# Designing a minibinder for a MaoC-like domain

How does a small helical protein hold on to a surface that is both charged and greasy? The target, a MaoC-like domain-containing protein from Dialister, presents strands and loops where arginines lie beside nonpolar side chains. A binder must balance pairing with those charges against the cost of stripping their water away. All structures and binding outcomes here are model predictions, and experiments might show something different.

Target sequence: MAEGDAFRHFYKGESMKELMKALCTAWKEEWQGMVMGGLRYSRGEGDTYEPCKVSCSGRRIFRVRVTKGTAAMSILLFPPSQKAGKERNGEGALWRRFSAEEVRSFSLSLGDHNAIHQTPRPVVSGFQIVLALAEGKNFNTFHIRFHHPLYAGEAVYLKQEGKTIYGFSQVLCFEAVIE

Starting binder, 94 residues: SDEKYEKLLDRLMELFEDDEDFQEILRKAQRKIKKAKRKKDEDDDYDFDDILFEVLNEVLDKVANGSGGDSEDFRKARKIKHEMMEFEFDDFEQ

The predicted pose of the binder on its target:
């Protein structure tokens, strides 16, 4: 090894980001304009030296999966005309805001060229929300469902009920389970 | 497989057996799945996911049009969405 083991150690956030980059690199033309409805991440025990492998299926709802060793990430892509209920909830603790600059910079760092992340009022990437929720946490699985777009600048509030974390702007935007 | 779609609808019918509005939406989808199953041999491009997506949209329309703060309807809609997403993930990850 030309470098020490510390440079080859993938922290959980770095492992997820590597899988996300692989998904963005493999992004197919037919997925353009689709909406990410959900994401699952898991990791098991064992060797992580294998290269990333991307697979997909579907014609209307796309299921895309990337694996690297025992780590896996799957996403669901839905047609853009989905109708989401605007479930209002004002309770929860202030968590954060995502600035427009932060959103644009993050999407470029992944190689995510989706134009909705580069507008004057960009949509916050589902990948960005996942990494922010996972920061500093120890877990083996991460599940999230997205219900409404979150725009840069909006205050995001979190409410936890049991194992589920709910994220709100003025409406329910996502719910996640981290274990 | 189209058998997995039928099982999903049966499970959803069971979960919402006391809700006639959701029962009607799900029954309509069951009829469409059975019709699509019979036509599959004639058309390779038939997409059962279209039928599931229609169910999701009809359920979401019900809660959106009933917007007066009925949290029970929102919980039911999230449950259906949850079951459909788990189905899509599980089918793919196998």
């Amino acid at each position: 090894m030309a470098e020490g083991d510390a440079f080859r150690h993938f922290y959980k956030g770095e492992s997820m980001k590597e899988l996300m980059k692989a998904l963005c690199t493999a992004w197919k033309e037919e997925w353009q304009g689709m909406v990410m409805g959900g994401l699952r991440y898991s990791r098991g025990e064992g060797d992580t030296y294998e290269p990333c492998k991307v697979s997909c299926s579907g014609r209307r709802i796309f299921r895309v999966r990337v694996t690297k060793g025992t780590a896996a990430m799957s996403i669901l892509l839905f047609p853009p005309s989905q109708k989401a209920g605007k479930e209002r909830n004002g309770e929860g603790a202030l968590w954060r805001r995502f600035s427009a600059e932060e959103v644009r910079s993050f999407s470029l760092s992944l190689g995510d060229h989706n134009a909705i992340h580069q507008t004057p009022r960009p949509v916050v990437s589902g990948f960005q929300i996942v990494l922010a929720l996972a920061e500093g946490k120890n877990f083996n699985t991460f599940h999230i469902r997205f219900h409404h777009p979150l725009y840069a600048g909006e205050a995001v509030y979190l409410k936890q009920e049991g194992k589920t974390i709910y994220g709100f702007s003025q409406v329910l935007c996502f719910e996640a389970v981290i274990e | 497989s189209d058998e997995k779609y039928e099982k999903l609808l049966d499970r959803l019918m069971e979960l919402f057996e006391d809700d006639e509005d959701f029962q009607e939406i799900l029954r309509k989808a069951q009829r469409k799945i059975k019709k699509a199953k019979r036509k599959k041999d004639e058309d390779d491009d038939y997409d059962f996911d279209d039928i599931l997506f229609e169910v999701l949209n009809e359920v979401l329309d019900k809660v959106a049009n009933g917007s007066g703060g009925d949290s029970e309807d929102f919980r039911k809609a999230r449950k259906i969405k949850h079951e459909m997403m788990e189905f899509e993930f599980d089918d793919f990850e196998q």

Substitutions are always in the binder. Each trial modifies the template, the best design so far, and is compared with it.

## The binder's loop and neighboring helices

Trial 1. Binder loop residue D47 only grazes target R59 and R60. Which is predicted to bind more tightly, D47P or the template?

Result: Neither; they look equivalent, so the template stays. Proline just brushes target R59, suggesting that this aspartate contributes little.

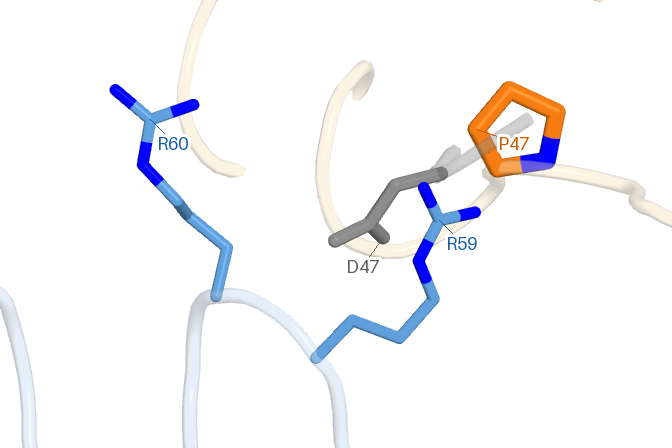
D47P beside target R59 and R60, with the old side chain gray, the new one orange and target residues blue. In every panel, a dashed line is a polar contact in that particular model; the text follows the consensus of the predictions, so the two can differ.

Trial 2. Binder D41, in helix 2, has no steady contact. In helix 4, F74 lies against target G85, K86 and E87, R78 pairs with target E87 and E175, and E86 with target R40. Is D41E/F74E/R78L/E86D predicted to be affinity-enhancing, affinity-reducing or neutral?

Result: Neutral, and it is set aside. E41 stays clear, E74 pairs with target R88, L78 rests on target H147 and L172, and D86 pairs with target R145. The new contacts may simply offset the lost ones.

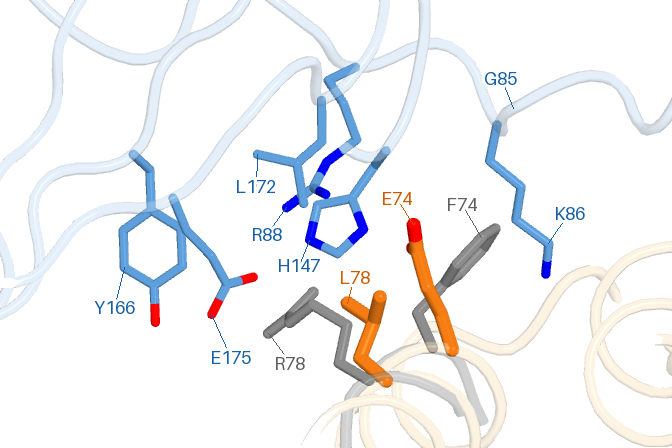
R78L and F74E with target G85, K86, R88, H147, Y166, L172 and E175.

Trial 3. Binder N57, in helix 3, skims target S81 and K83. Does N57Y raise predicted binding?

Result: It doesn't; it lowers it, and the template stays. Tyrosine reaches target F78, but the binder shifts, and its D49 and D50 lose salt bridges to target R63 and R60. The aromatic contact may not repay that rearrangement.

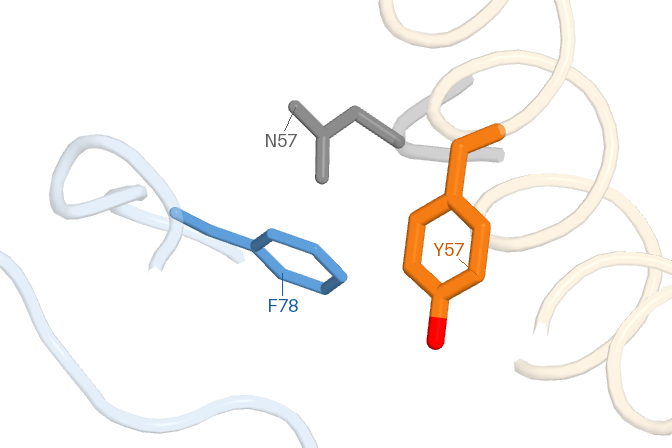
N57Y near target F78, with the old binder laid onto the new pose.

## Binder position 92 and the target's strands

Trial 4. Binder F92, in helix 4, sits against target C56, S57, R63, V64 and R65. Does F92M gain or lose predicted affinity?

Result: It gains affinity and becomes the template. Methionine keeps target R63 and R65 and reaches target S74 and L76, while binder D49 gains hydrogen bonds to the backbone of target R59 and R60. A flexible nonpolar chain probably fits between these strands better than a rigid ring.

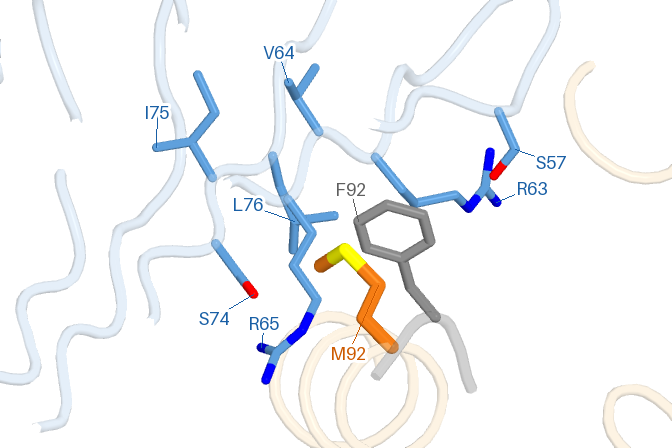
F92M among target S57, R63, V64, R65, S74, I75 and L76.

Trial 5. Binder M92 now nestles among target R63, R65, S74 and L76. Which should bind more tightly, M92R or the template?

Result: The template, by a wide predicted margin. The variant has no reliable placement on the target. Arginine is flexible too, but its positive charge beside the target's arginines is a likely source of repulsion.

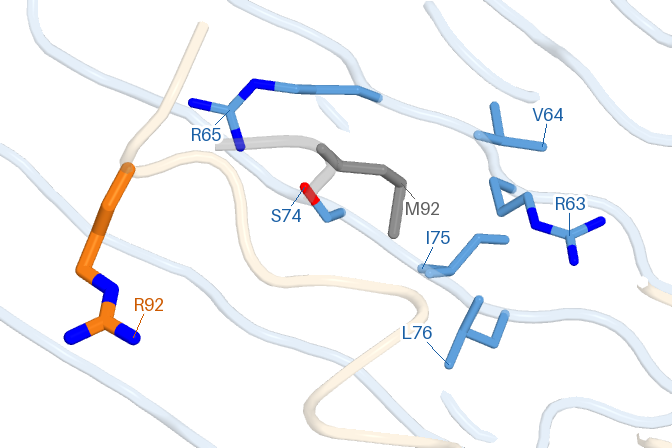
M92R laid onto the earlier pose, with target R63, V64, R65, S74, I75 and L76.

## The target loop around K83 and E87

Trial 6. Binder F74 touches target G85 and E87. Is F74E expected to enhance affinity, reduce it or be neutral?

Result: It is predicted to be neutral and is not kept. Glutamate forms a salt bridge with target R88, while binder R78 loses its bridge to target E87. This position seems to accept either a ring or a charge.

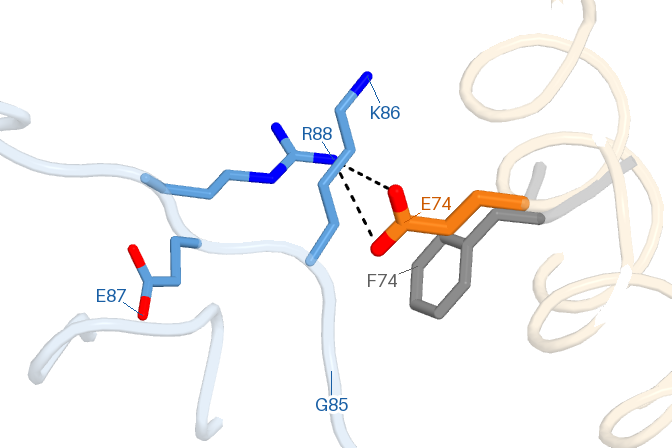
F74E with target G85, K86, E87 and R88.

Trial 7. Binder D61, in helix 3, forms a salt bridge with target K83. Does D61H raise predicted binding?

Result: It doesn't; binding is flat, and the template stays. Histidine makes no lasting contact, though binder L60 now leans on target K83. The original charge pair was probably worth little, as is common for pairs exposed to water.

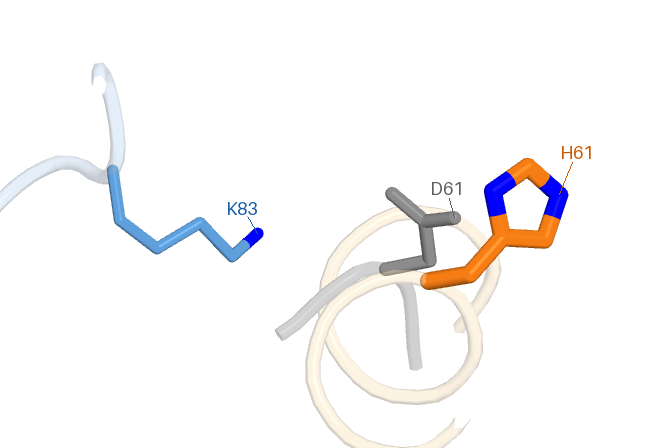
D61H near target K83.

## Across the loop and helices 3 and 4

Trial 8. Binder D47 touches target R59. D49, in helix 3, hydrogen-bonds to the target backbone from R59 to I61 and pairs with target R63. In helix 4, E88 also pairs with target R63 and touches target L76, as does the nonpolar chain of M92. Does D47I/D49N/E88Y/M92F gain or lose predicted affinity?

Result: It loses a great deal and is discarded. I47 makes no steady contact, N49 only grazes target I61 and R63, Y88 lies on target L76 and F78, and F92 resumes its earlier contacts. Removing acidic partners of target R63 and reversing F92M could both contribute.

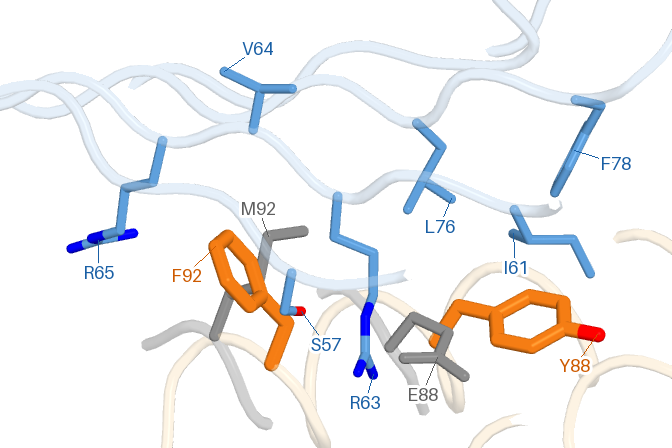
M92F and E88Y with target S57, I61, R63, V64, R65, L76 and F78.

Trial 9. Binder D61 pairs with target K83, F74 touches target G85 and E87, R78 meets target E87 and H147, and H82, in helix 4, hydrogen-bonds to target R145. Which is predicted to bind more tightly, D61M/F74V/R78E/H82R or the template?

Result: The template, by far. No convincing complex emerges for the variant. Reversing the charge of a residue paired with target E87 is one possible cause, but the substitutions cannot be separated here.

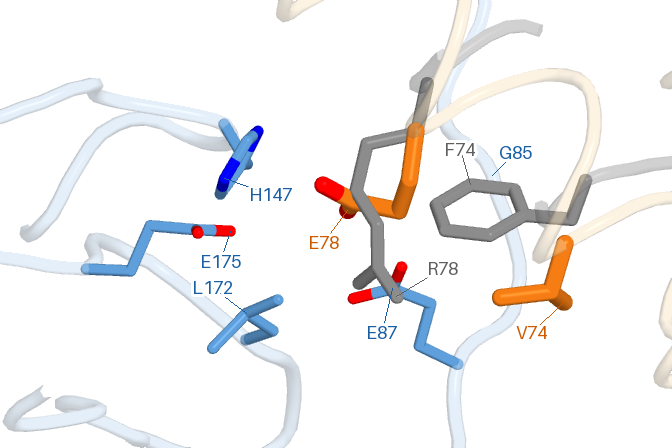
R78E and F74V laid onto the earlier pose, with target G85, E87, H147, L172 and E175.

Trial 10. Binder loop residue Y46 brushes target R59, D49 holds the target's R59 to I61 backbone and R63, and F74 touches target G85 and E87. F89, in helix 4, covers target G38, L39, R40, S74, I75 and L76. Is Y46D/D49L/F74H/F89W predicted to be affinity-enhancing, affinity-reducing or neutral?

Result: Strongly affinity-reducing, so it is dropped. Its position on the target is uncertain. Leucine cannot make the hydrogen bonds of an aspartate side chain, and tryptophan may overfill the phenylalanine's site, though neither is tested alone.

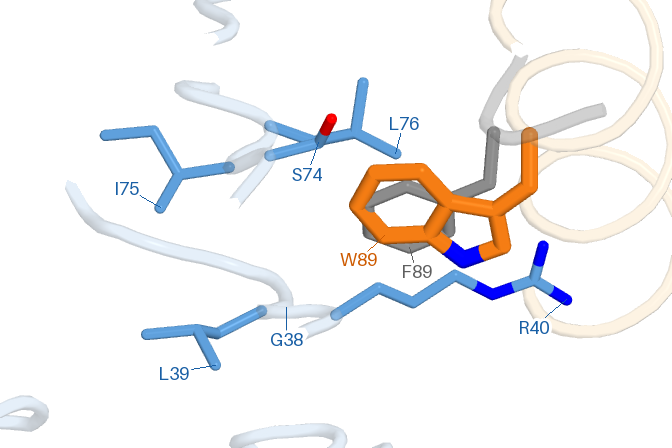
F89W with target G38, L39, R40, S74, I75 and L76.

Trial 11. Binder D47 touches target R59, N57 has no steady contact, F74 rests on target G85 and E87, and E86 pairs with target R40 and R145. Does D47P/N57Y/F74E/E86D raise predicted binding?

Result: It does, and this becomes the template. P47 lies against target R59 and R60, Y57 meets target F78, E74 has no steady partner, and D86 keeps the salt bridges. The binder shifts, and its D50 takes over from D49 in holding the backbone of target R59 and R60. Tried singly on their templates, D47P and F74E look neutral and N57Y harmful, so the gain may depend on the combination or on having M92 present.

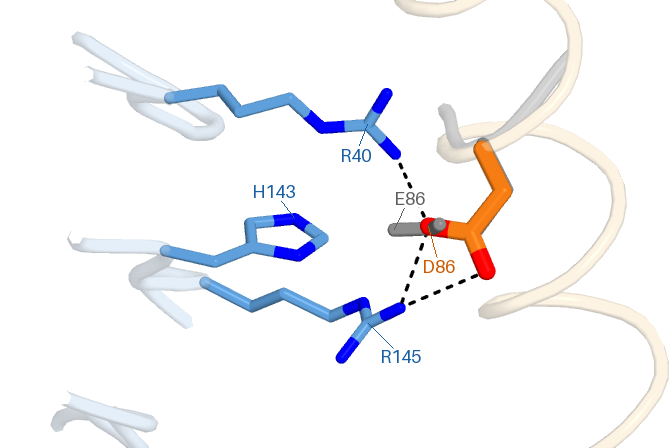
E86D with target R40, H143 and R145.

Trial 12. In helix 3, binder E54 pairs with target R60 and N65 skims target K86. Binder H82 meets target R145 and E175, while E88 pairs with target R63 and touches target L76. Does E54L/N65S/H82R/E88L gain or lose predicted affinity?

Result: Neither; affinity is conserved, and the template stays. L54 touches target I61 and P79, S65 still skims target K86, and L88 meets target I61 and L76. R82 pairs with target E175 but approaches the like charge of target R145. Added nonpolar contact plausibly compensates for the lost salt bridges.

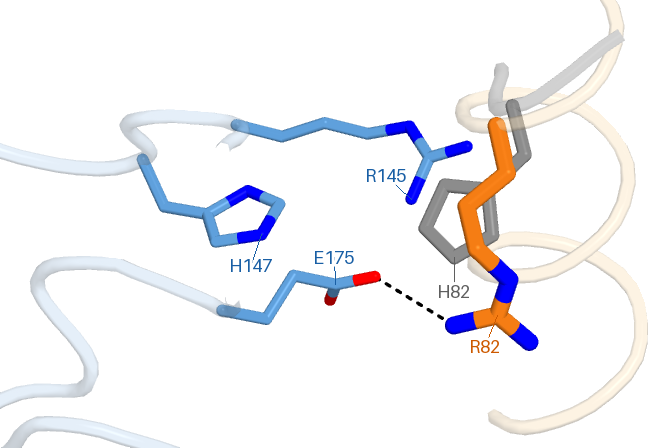
H82R with target R145, H147 and E175.

## Charged contacts along the strands and loops

Trial 13. Binder R78 now lies near target K86, another positive residue. Which should bind more tightly, R78E or the template?

Result: The template is predicted to bind far more tightly, and the variant cannot be placed with confidence. The nearby lysine does not explain this. Target E87 and E175, earlier partners of binder R78, may repel a glutamate, which would also fit the tolerance of uncharged leucine in trial 2.

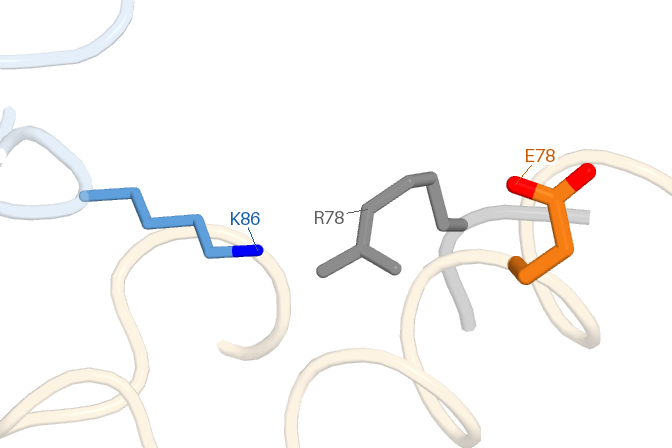
R78E laid onto the earlier pose, near target K86.

Trial 14. Binder D86 bridges target R40 and R145. Is D86L predicted to be affinity-enhancing, affinity-reducing or neutral?

Result: Affinity-reducing, so aspartate stays. Leucine touches target H143 but cannot pair with the arginines, and binder H82 loses its hydrogen bond to target E175. Since glutamate also serves here in earlier templates, negative charge seems to be what matters.

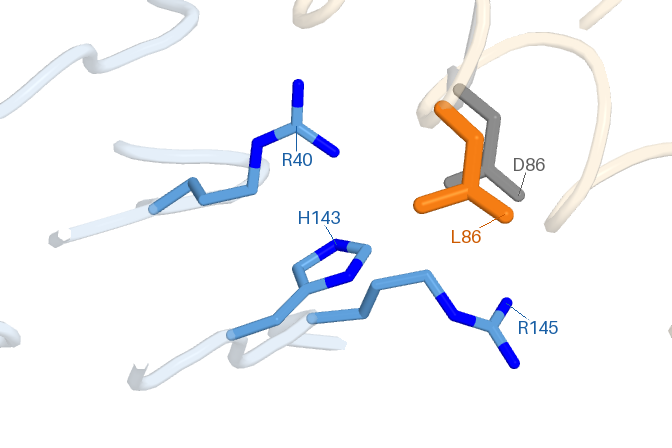
D86L with target R40, H143 and R145.

Trial 15. Binder P47 rests on target R59 and R60, N65 grazes target K86, D86 pairs with target R40 and R145, and F89 spans the target's G38 to R40 and S74 to L76 stretches. Does P47G/N65D/D86E/F89L raise predicted binding?

Result: It doesn't; it lowers it sharply, and the template stays. G47 only brushes target R59, and D65 target K83 and A84. E86 keeps the salt bridges and adds a hydrogen bond to target H143. L89 retains target S74 to L76 but loses the other strand. That gap and a floppier loop are plausible causes, though neither is isolated.

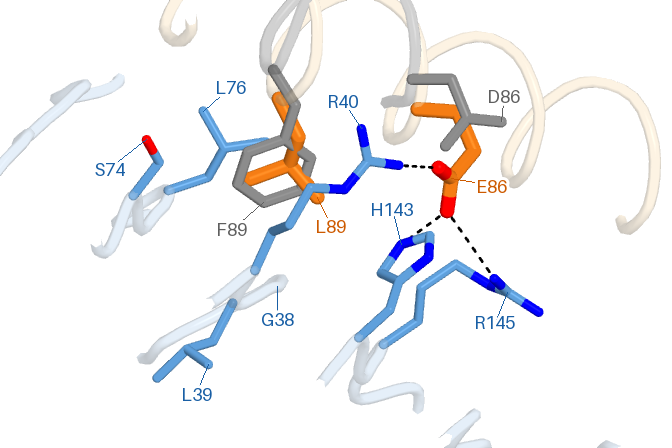
F89L and D86E with target G38, L39, R40, S74, L76, H143 and R145.

Trial 16. Binder D50, in helix 3, hydrogen-bonds to the target backbone from R59 to I61 and pairs with target R63. Does D50E gain or lose predicted affinity?

Result: It loses affinity and is not kept. Glutamate instead bonds to the backbone of target G58, and binder D45 and P47 lose contact with target R59. With the charge unchanged, the longer side chain probably fits this loop less well.

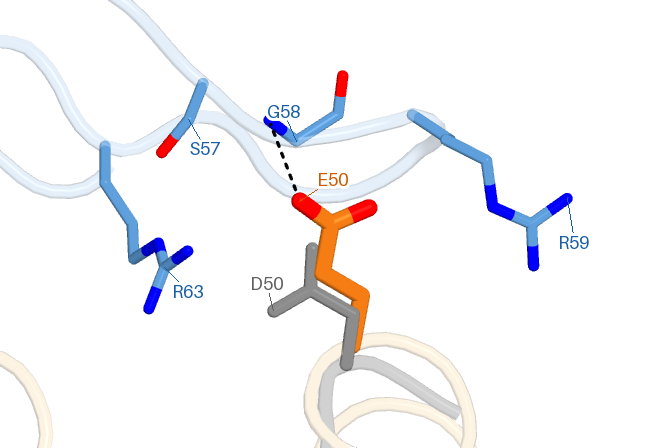
D50E with target S57, G58, R59 and R63, the old binder laid onto the new pose.

## What this target wants

The best design comes from trial 11 and carries D47P/N57Y/F74E/E86D/F92M. It is predicted to bind far better than the starting binder, with a confidently modelled interface.

Final binder: SDEKYEKLLDRLMELFEDDEDFQEILRKAQRKIKKAKRKKDEDDDYPFDDILFEVLYEVLDKVANGSGGDSEDERKARKIKHEMMDFEFDDMEQ

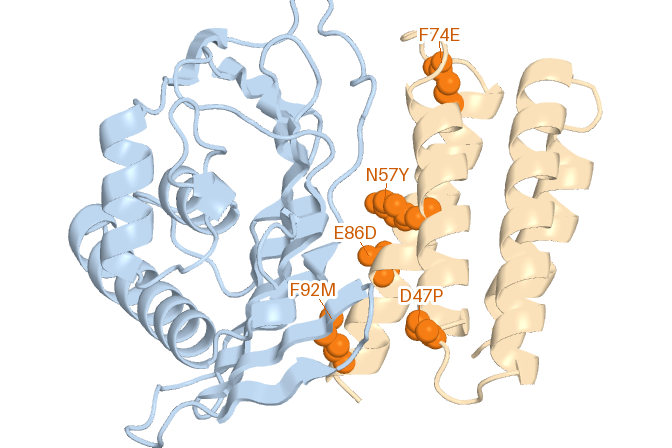
The whole final complex, with the target pale blue, the binder pale orange and side chains that differ from the start as orange spheres.

The predictions favor a nonpolar core on binder helix 4. M85 and F89 cover the strands around target L76, and position 92 prefers flexible methionine to phenylalanine. Both variants that replace F89 fare badly, although each carries other substitutions. Binder F53 and Y57 add aromatic contact with target F78, but tyrosine appears in an improved design only alongside other changes.

Around this core, the predictions favor well-placed acids: a short aspartate at binder position 50 for the target's R59 to I61 backbone and R63, and a negative charge at 86 for target R40 and R145. Binder D90 and E93 also pair with target R40, though neither is tested. Positions 61 and 74 appear more forgiving.

The substitutions to avoid, by these predictions, are arginine at 92, leucine at 86, and glutamate at 50 or 78. Even on this arginine-rich surface, an acid must suit both the space available and the charges around it.